# Reading a nanobody interface, swap by swap

A lone tryptophan sits in a loop of the target, a DUF3783 domain-containing protein from Lachnospiraceae, on a surface that mixes hydrophobic and charged side chains. The binder is a 124-residue nanobody. Every structure here, and every gain, loss or tie, is a computed estimate rather than a measurement.

Target sequence: MKETILLFNITDRNTKLKLERILLPLKLRIRRIPVSQYGQTLAALCGLEEPADLPSESAVTPSFSDPMMIFAGLSEMTLDRVLTGLRAQQIRIPYKAILTPTNQHWTPEECFIEIKKEHEQMHGLNQ

Starting nanobody: EVQLVESGGGLVQPGGSLRLSCAASRFAFSFPYMYWVRQAPGKGLEWVSEIDSDDGSTKYPDSVKGRFTISRDNAKNTLYLQMNSLRPEDTAVYYCAAGLNSSGYLHPDLGGYRGQGTLVTVSS

Modelled complex:
Amino acid sequence: MKETILLFNITDRNTKLKLERILLPLKLRIRRIPVSQYGQTLAALCGLEEPADLPSESAVTPSFSDPMMIFAGLSEMTLDRVLTGLRAQQIRIPYKAILTPTNQHWTPEECFIEIKKEHEQMHGLNQ
Amino acid sequence: EVQLVESGGGLVQPGGSLRLSCAASRFAFSFPYMYWVRQAPGKGLEWVSEIDSDDGSTKYPDSVKGRFTISRDNAKNTLYLQMNSLRPEDTAVYYCAAGLNSSGYLHPDLGGYRGQGTLVTVSS
């Protein structure tokens, strides 16, 4: 598969510009996912399966608003360069995952919920 | 390749101290969070420290706060856990871990990795 990064809820202009500085030179497939597509599986968003037909009014507001990145098919070298670049540019994206055979069947909201559940459990937060 | 190799475990008396080391690959050391987690006999994994690789900030649960200190040496790609005032309930296999999110040892589907562990036994 082509190396792909999915971006969710990254709306800040400064953050977008910093991300472009890091990501464009790596020649990755970069997808900024609109809220209207949050009904798709991660696999569909990565082009691994056909997109589902979504209701035209599925999401006017996002089901989650925190920035999230999904890394699909990145080599260790490429992921290292991304993570190192994020640190160098002081870009804080709190929720990240690597696409797997299991989580590719999740929607972005399902993925976010799983990250947040572990985060809250490990750090004693109730949300 | 993610590689995390713990060392420094052993037998120590209550009240004693140990320093654990984790030799990490360059790739593992690039992850935004590094952790120590432990597993006592017959129990689940328990988070015992976290360091944010970006700003160096640290977090600890109440069970070890004030006694344990996580630190990292960027020149050596090595993570440390200094354990002081050890108690019998600190007996566990201690694992070094790295992850994409502030969650500890992390779910495999969320990009977390851990080593094979080093045993710490606190007993008189």

Numbering runs sequentially along each chain, not by an antibody scheme. Each variant alters the working design, the best nanobody so far, and replaces it only by improving on it.

## Variant 1

Does Y to L at position 105 bring stronger predicted binding?

Result: No, it is about the same, and the swap is dropped. This CDR3 side chain trades packing against target M122 for target E118, while binder S102 and S103 each lose a contact. The aromatic ring seems dispensable.

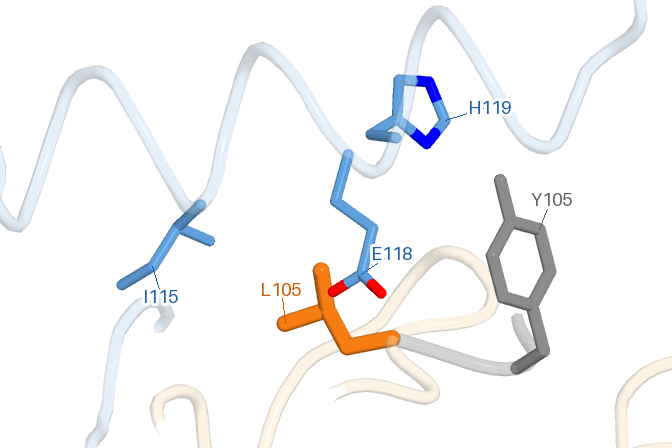
Y to L at position 105 near target I115, E118 and H119, with the old side chain gray, the new orange and the target blue. Here and below, any dashes link polar atoms that lie close in one sampled model; the description keeps to bonds found in a majority of the models.

## Variant 2

Does D to G at position 109 weaken or strengthen the modelled grip?

Result: It weakens it greatly, leaving no reliable pose. In CDR3, D109 hydrogen-bonds to target T100, rests against target T102 and bonds through its backbone to target N103. Glycine removes the side chain and may make the loop too flexible.

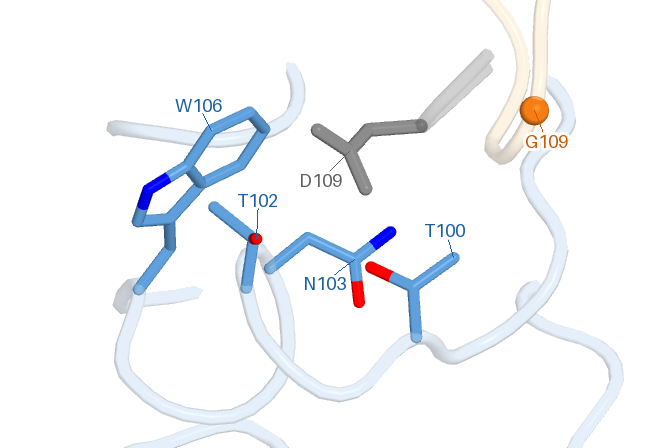
D to G at position 109, overlaid on the earlier pose beside target T100, T102 and N103.

## Variant 3

What affinity change is expected from F to W at position 29 with L to E at position 100?

Result: A large decrease, with no trustworthy placement. F29 in CDR1 only grazes target R87, whereas L100 in CDR3 nestles among target F71, L83, K96, A97 and I98. Burying a charge in that largely hydrophobic patch is the likelier problem, though neither swap is tested alone.

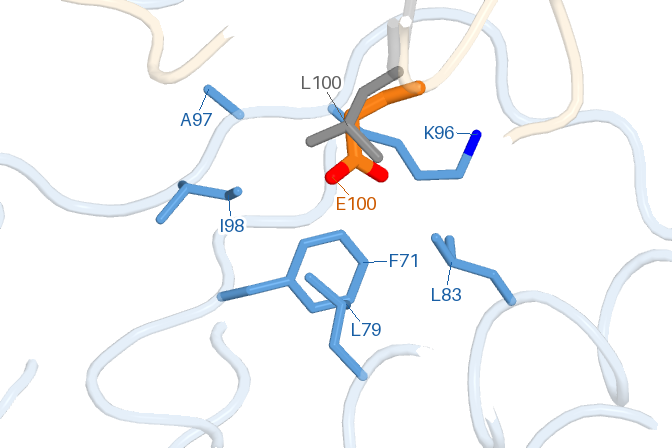
L to E at position 100 among target F71, L83, A97 and I98.

## Variant 4

What happens to predicted affinity with F to N at position 27, E to Q at 50, S to G at 103 and Y to L at 105?

Result: It rises, and all four swaps enter the working design. In CDR1, N27 keeps the phenylalanine's contact with target D80 but not target E76 or L79. In CDR2, position 50 exchanges a hydrogen bond to target H123 for packing against target M122. Both CDR3 positions keep only glancing contact.

Elsewhere, the backbones of binder V2 and F29 gain bonds to target E76 and R87 respectively, while binder D55 loses a salt bridge and S102 a hydrogen bond. The loops may settle better, but no single swap earns the credit.

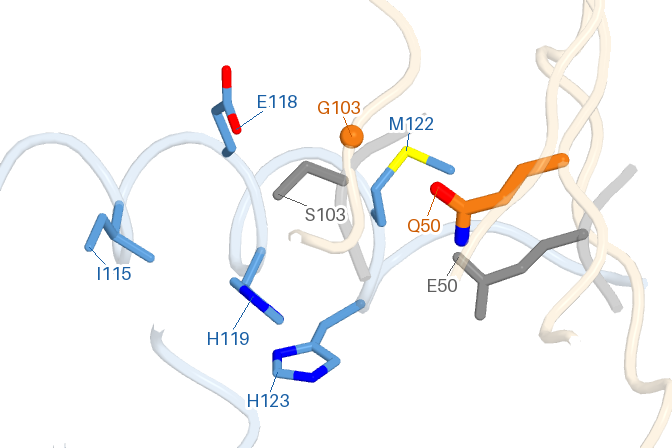
S to G at position 103 and E to Q at 50 near target E118, M122 and H123.

## Variant 5

With S to Q at position 53 and D to S at 109, does the binder gain or lose predicted affinity?

Result: It gains, and both swaps are kept. Position 53 in CDR2 skims target R87 before and after. S109 preserves packing against target T102 and W106 and the backbone bond to target N103, while a backbone bond to target T100 replaces the aspartate's bond to target T102. Binder K65 also gains a bond to target N126. Position 109 apparently needs no charge.

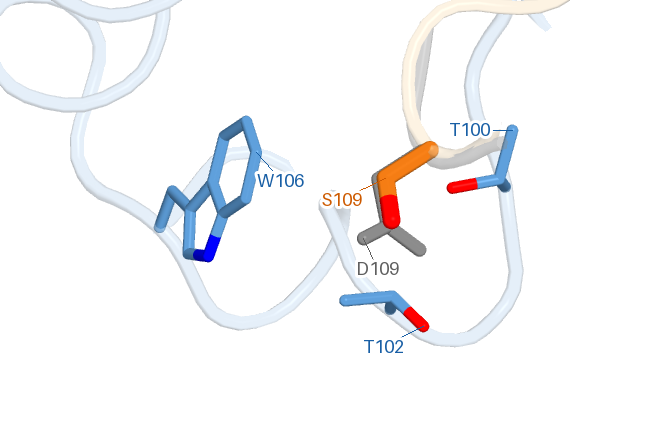
D to S at position 109 beside target T100, T102 and W106.

## Variant 6

Is stronger binding predicted for N to G at position 27, S to V at 30, S to R at 102 and G to S at 112?

Result: No, it weakens sharply. V30 adds packing but cannot make serine's hydrogen bond to target D80, which G27 also nearly releases. In CDR3, R102 loses contact with target M122, and S112 makes no steady contact. A looser hold on the target aspartate may contribute.

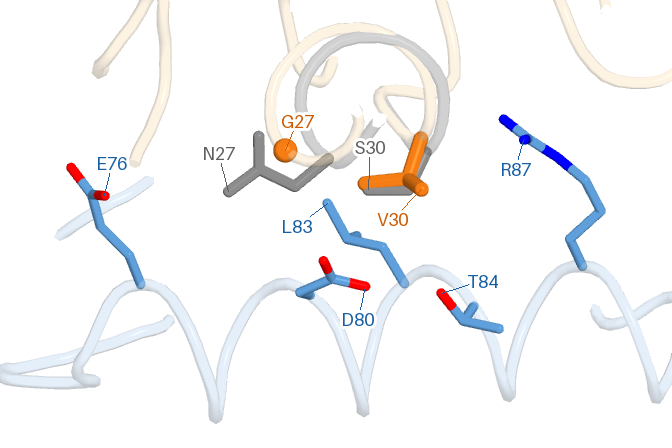
S to V at position 30 and N to G at 27 near target D80, L83 and R87.

## Variant 7

Do F to D at position 31 and K to M at 59 tighten or loosen the modelled grip?

Result: They loosen it severely, and no dependable pose emerges. Binder F31 covers target L79 and L83, poor partners for aspartate. K59 in CDR2 hydrogen-bonds to the backbone of target M122, using an amine that methionine lacks. Either loss could matter.

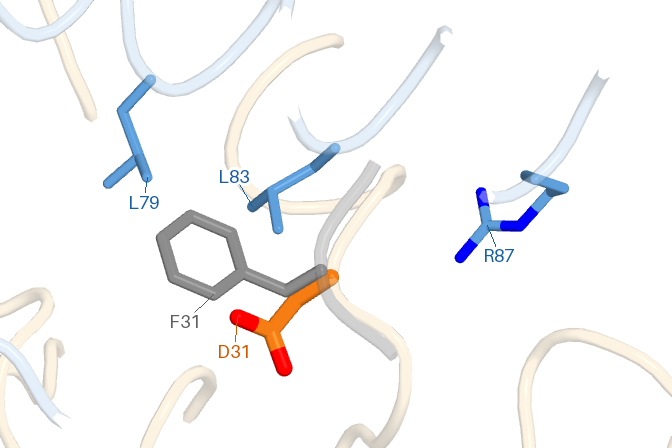
F to D at position 31, overlaid on the earlier pose beside target L79, L83 and R87.

## Variant 8

How is affinity expected to change with N to D at position 27, F to I at 31, D to I at 55 and L to D at 100?

Result: It falls steeply, and the binder cannot be placed with confidence. An acid again replaces the leucine in the hydrophobic patch, and binder D27 might repel target D80. The two isoleucines' effects cannot be separated from these.

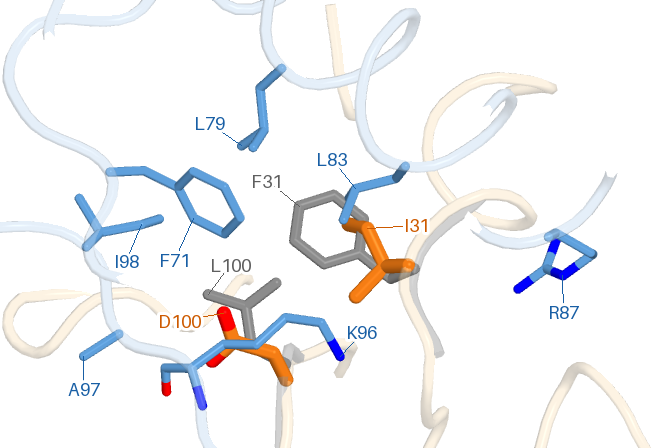
L to D at position 100 and F to I at 31, overlaid on the earlier pose near target F71, L83 and I98.

## Variant 9

What do S to W at position 30, D to W at 54, N to I at 101 and S to H at 102 do to predicted affinity?

Result: They lower it greatly, with no credible pose. The first three swaps remove side chains that bond to target D80, R87 and the K96 backbone, respectively. Lost polar pairing and added bulk are both plausible causes.

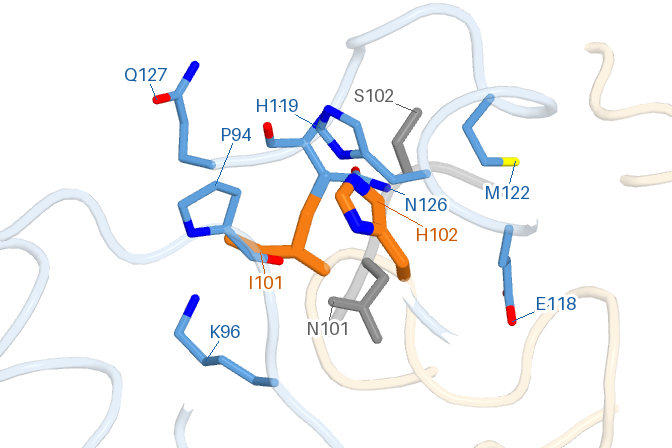
N to I at position 101 and S to H at 102 near target K96, H119 and M122.

## Variant 10

Is predicted affinity gained or lost with N to M at position 101 and G to W at 103?

Result: Much is lost. M101 still lies against target I115 but forfeits asparagine's hydrogen bond to the target K96 backbone. W103 finds no steady partner, and binder K59 and K65 lose contacts. Extra hydrophobic bulk seems a poor exchange here.

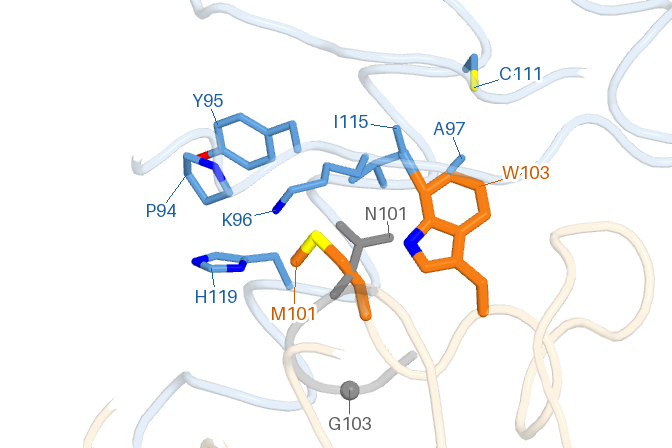
N to M at position 101 and G to W at 103 near target K96, I115 and H119.

## Variant 11

Does D to Y at position 54 bring stronger predicted binding?

Result: Yes, and tyrosine joins the working design. It gives up a salt bridge with target R87 but packs along target R87, Q90 and R92 and hydrogen-bonds to the target backbone at R87 and I91. Those long side chains probably offer a good bed for a ring. Binder D55 also regains its salt bridge with target R92.

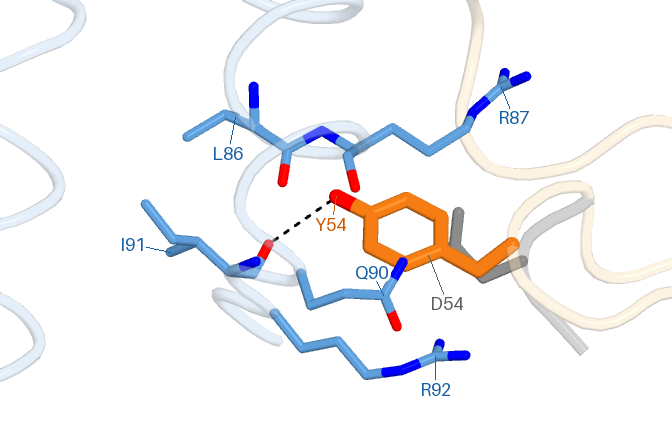
D to Y at position 54 beside target R87, Q90, I91 and R92.

## Variant 12

Is the modelled grip weaker or stronger with F to L at position 31, G to S at 103, S to P at 109 and G to D at 112?

Result: Far weaker. P109 retains serine's contacts and S103 adds a hydrogen bond to target E118, but L31 scarcely reaches target L83 and D112 has no steady partner. Reduced packing and an unpaired charge may outweigh the gain.

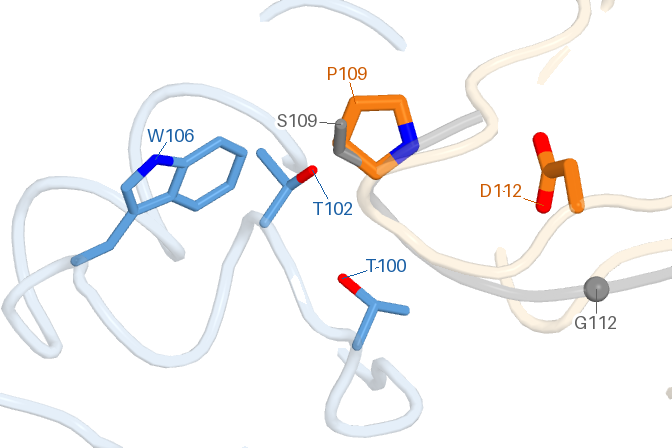
S to P at position 109 and G to D at 112, with target T100, T102 and W106.

## Variant 13

What affinity change is expected from F to Y at position 29, S to M at 30, Y to Q at 33 and Y to D at 54?

Result: A large decrease. D54 recovers its salt bridge but surrenders the tyrosine's contacts. Y29 loses the backbone bond to target R87, M30 loses the bond to target D80, and Q33 no longer brushes target R92. Salt bridges from binder R26 and D52 also vanish, suggesting widespread damage.

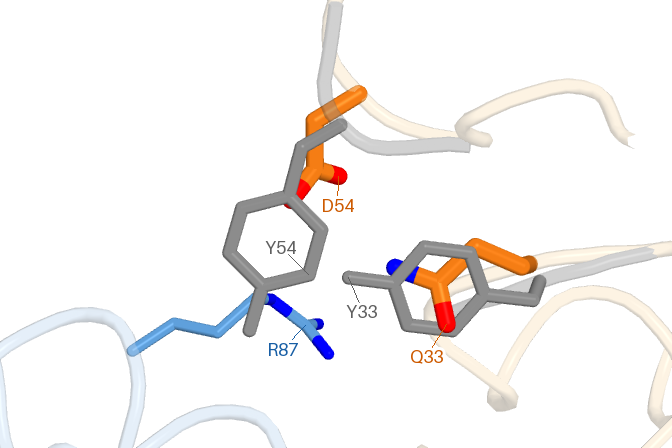
Y to D at position 54 and Y to Q at 33, with target R87 and the old binder overlaid on the new pose.

## Variant 14

What does Q to S at position 53 do to predicted affinity?

Result: It lowers it, so glutamine stays. This lone reversal supports a contribution from Q53, but both residues merely graze target R87, so the contacts do not explain it.

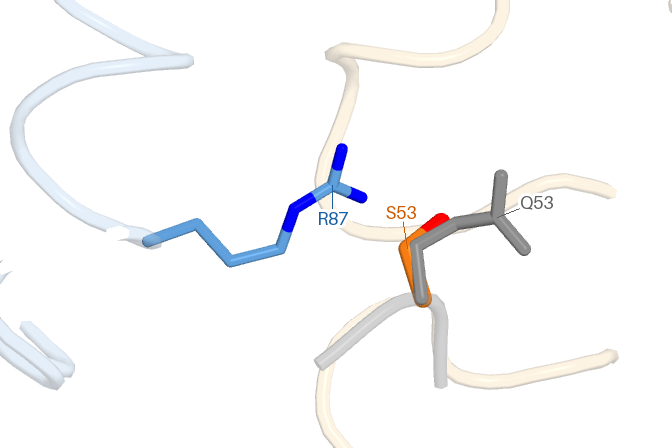
Q to S at position 53 beside target R87.

## Variant 15

Does the binder gain or lose predicted affinity with Q to E at position 50, G to A at 99, H to G at 107 and S to D at 109?

Result: Neither, and the working design stands. G107 loses histidine's bonds to target E114 and E118, E50 leaves target M122, A99 makes no steady contact, and D109 still bonds to target T100 and N103. New contacts from binder Y35 and W47 to target M122 may compensate.

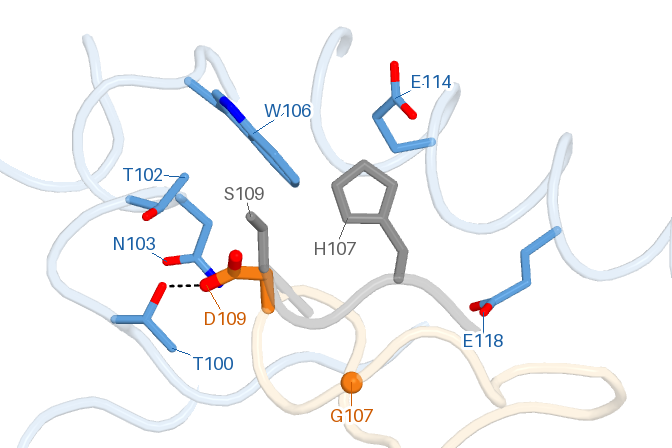
S to D at position 109 and H to G at 107 near target T100, N103, E114 and E118.

## Variant 16

Does L to I at position 110 bring stronger predicted binding?

Result: No, it roughly matches the working design, and leucine stays. Both CDR3 side chains pack against target W106, E114 and I115, and the backbone bond to target I98 persists. Either hydrophobic shape seems to fit.

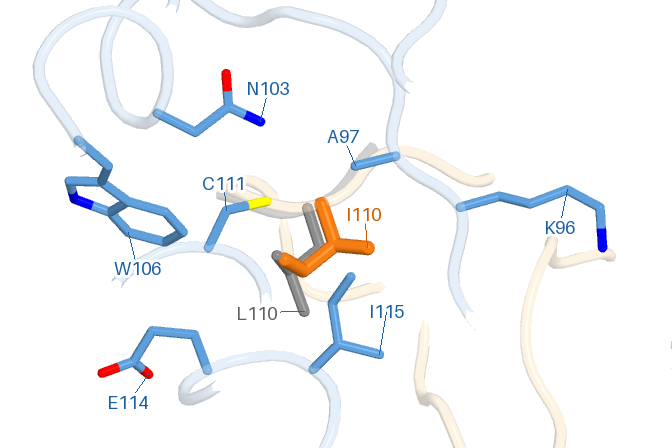
L to I at position 110 among target A97, W106, E114 and I115.

## What the predictions favor

Variant 11 is the best overall, with far better predicted binding than the start. It carries N27, Q50, Q53, Y54, G103, L105 and S109.

Final nanobody: EVQLVESGGGLVQPGGSLRLSCAASRNAFSFPYMYWVRQAPGKGLEWVSQIDQYDGSTKYPDSVKGRFTISRDNAKNTLYLQMNSLRPEDTAVYYCAAGLNSGGLLHPSLGGYRGQGTLVTVSS

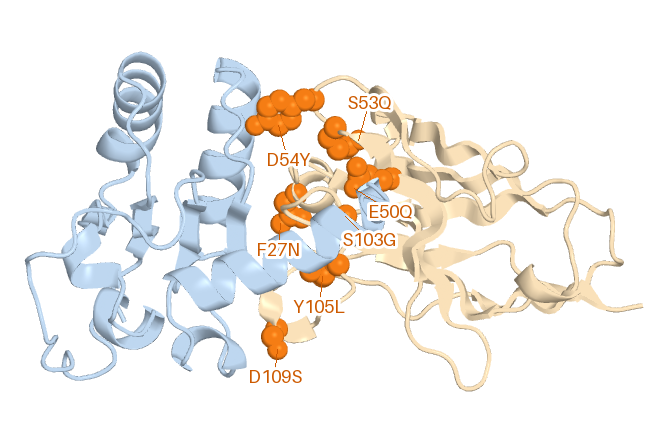
The final complex, with the target pale blue, the binder pale orange and changed side chains as orange spheres.

The predictions favor a hydrophobic center: binder F31 and L100 against the patch around target L83, and leucine or isoleucine at binder position 110 beside the target tryptophan. Around it, they favor polar partners, with binder R26 and S30 on target D80, binder N101 on the target K96 backbone, and binder D52 and D55 on target R92.

The clearest single-swap evidence supports tyrosine over aspartate at binder position 54, glutamine over serine at 53, and avoiding glycine at 109, where serine or aspartate serves. Combined swaps argue, less certainly, against acids at binder positions 31 and 100, a smaller side chain at 31, and hydrophobic replacements at 30 and 101.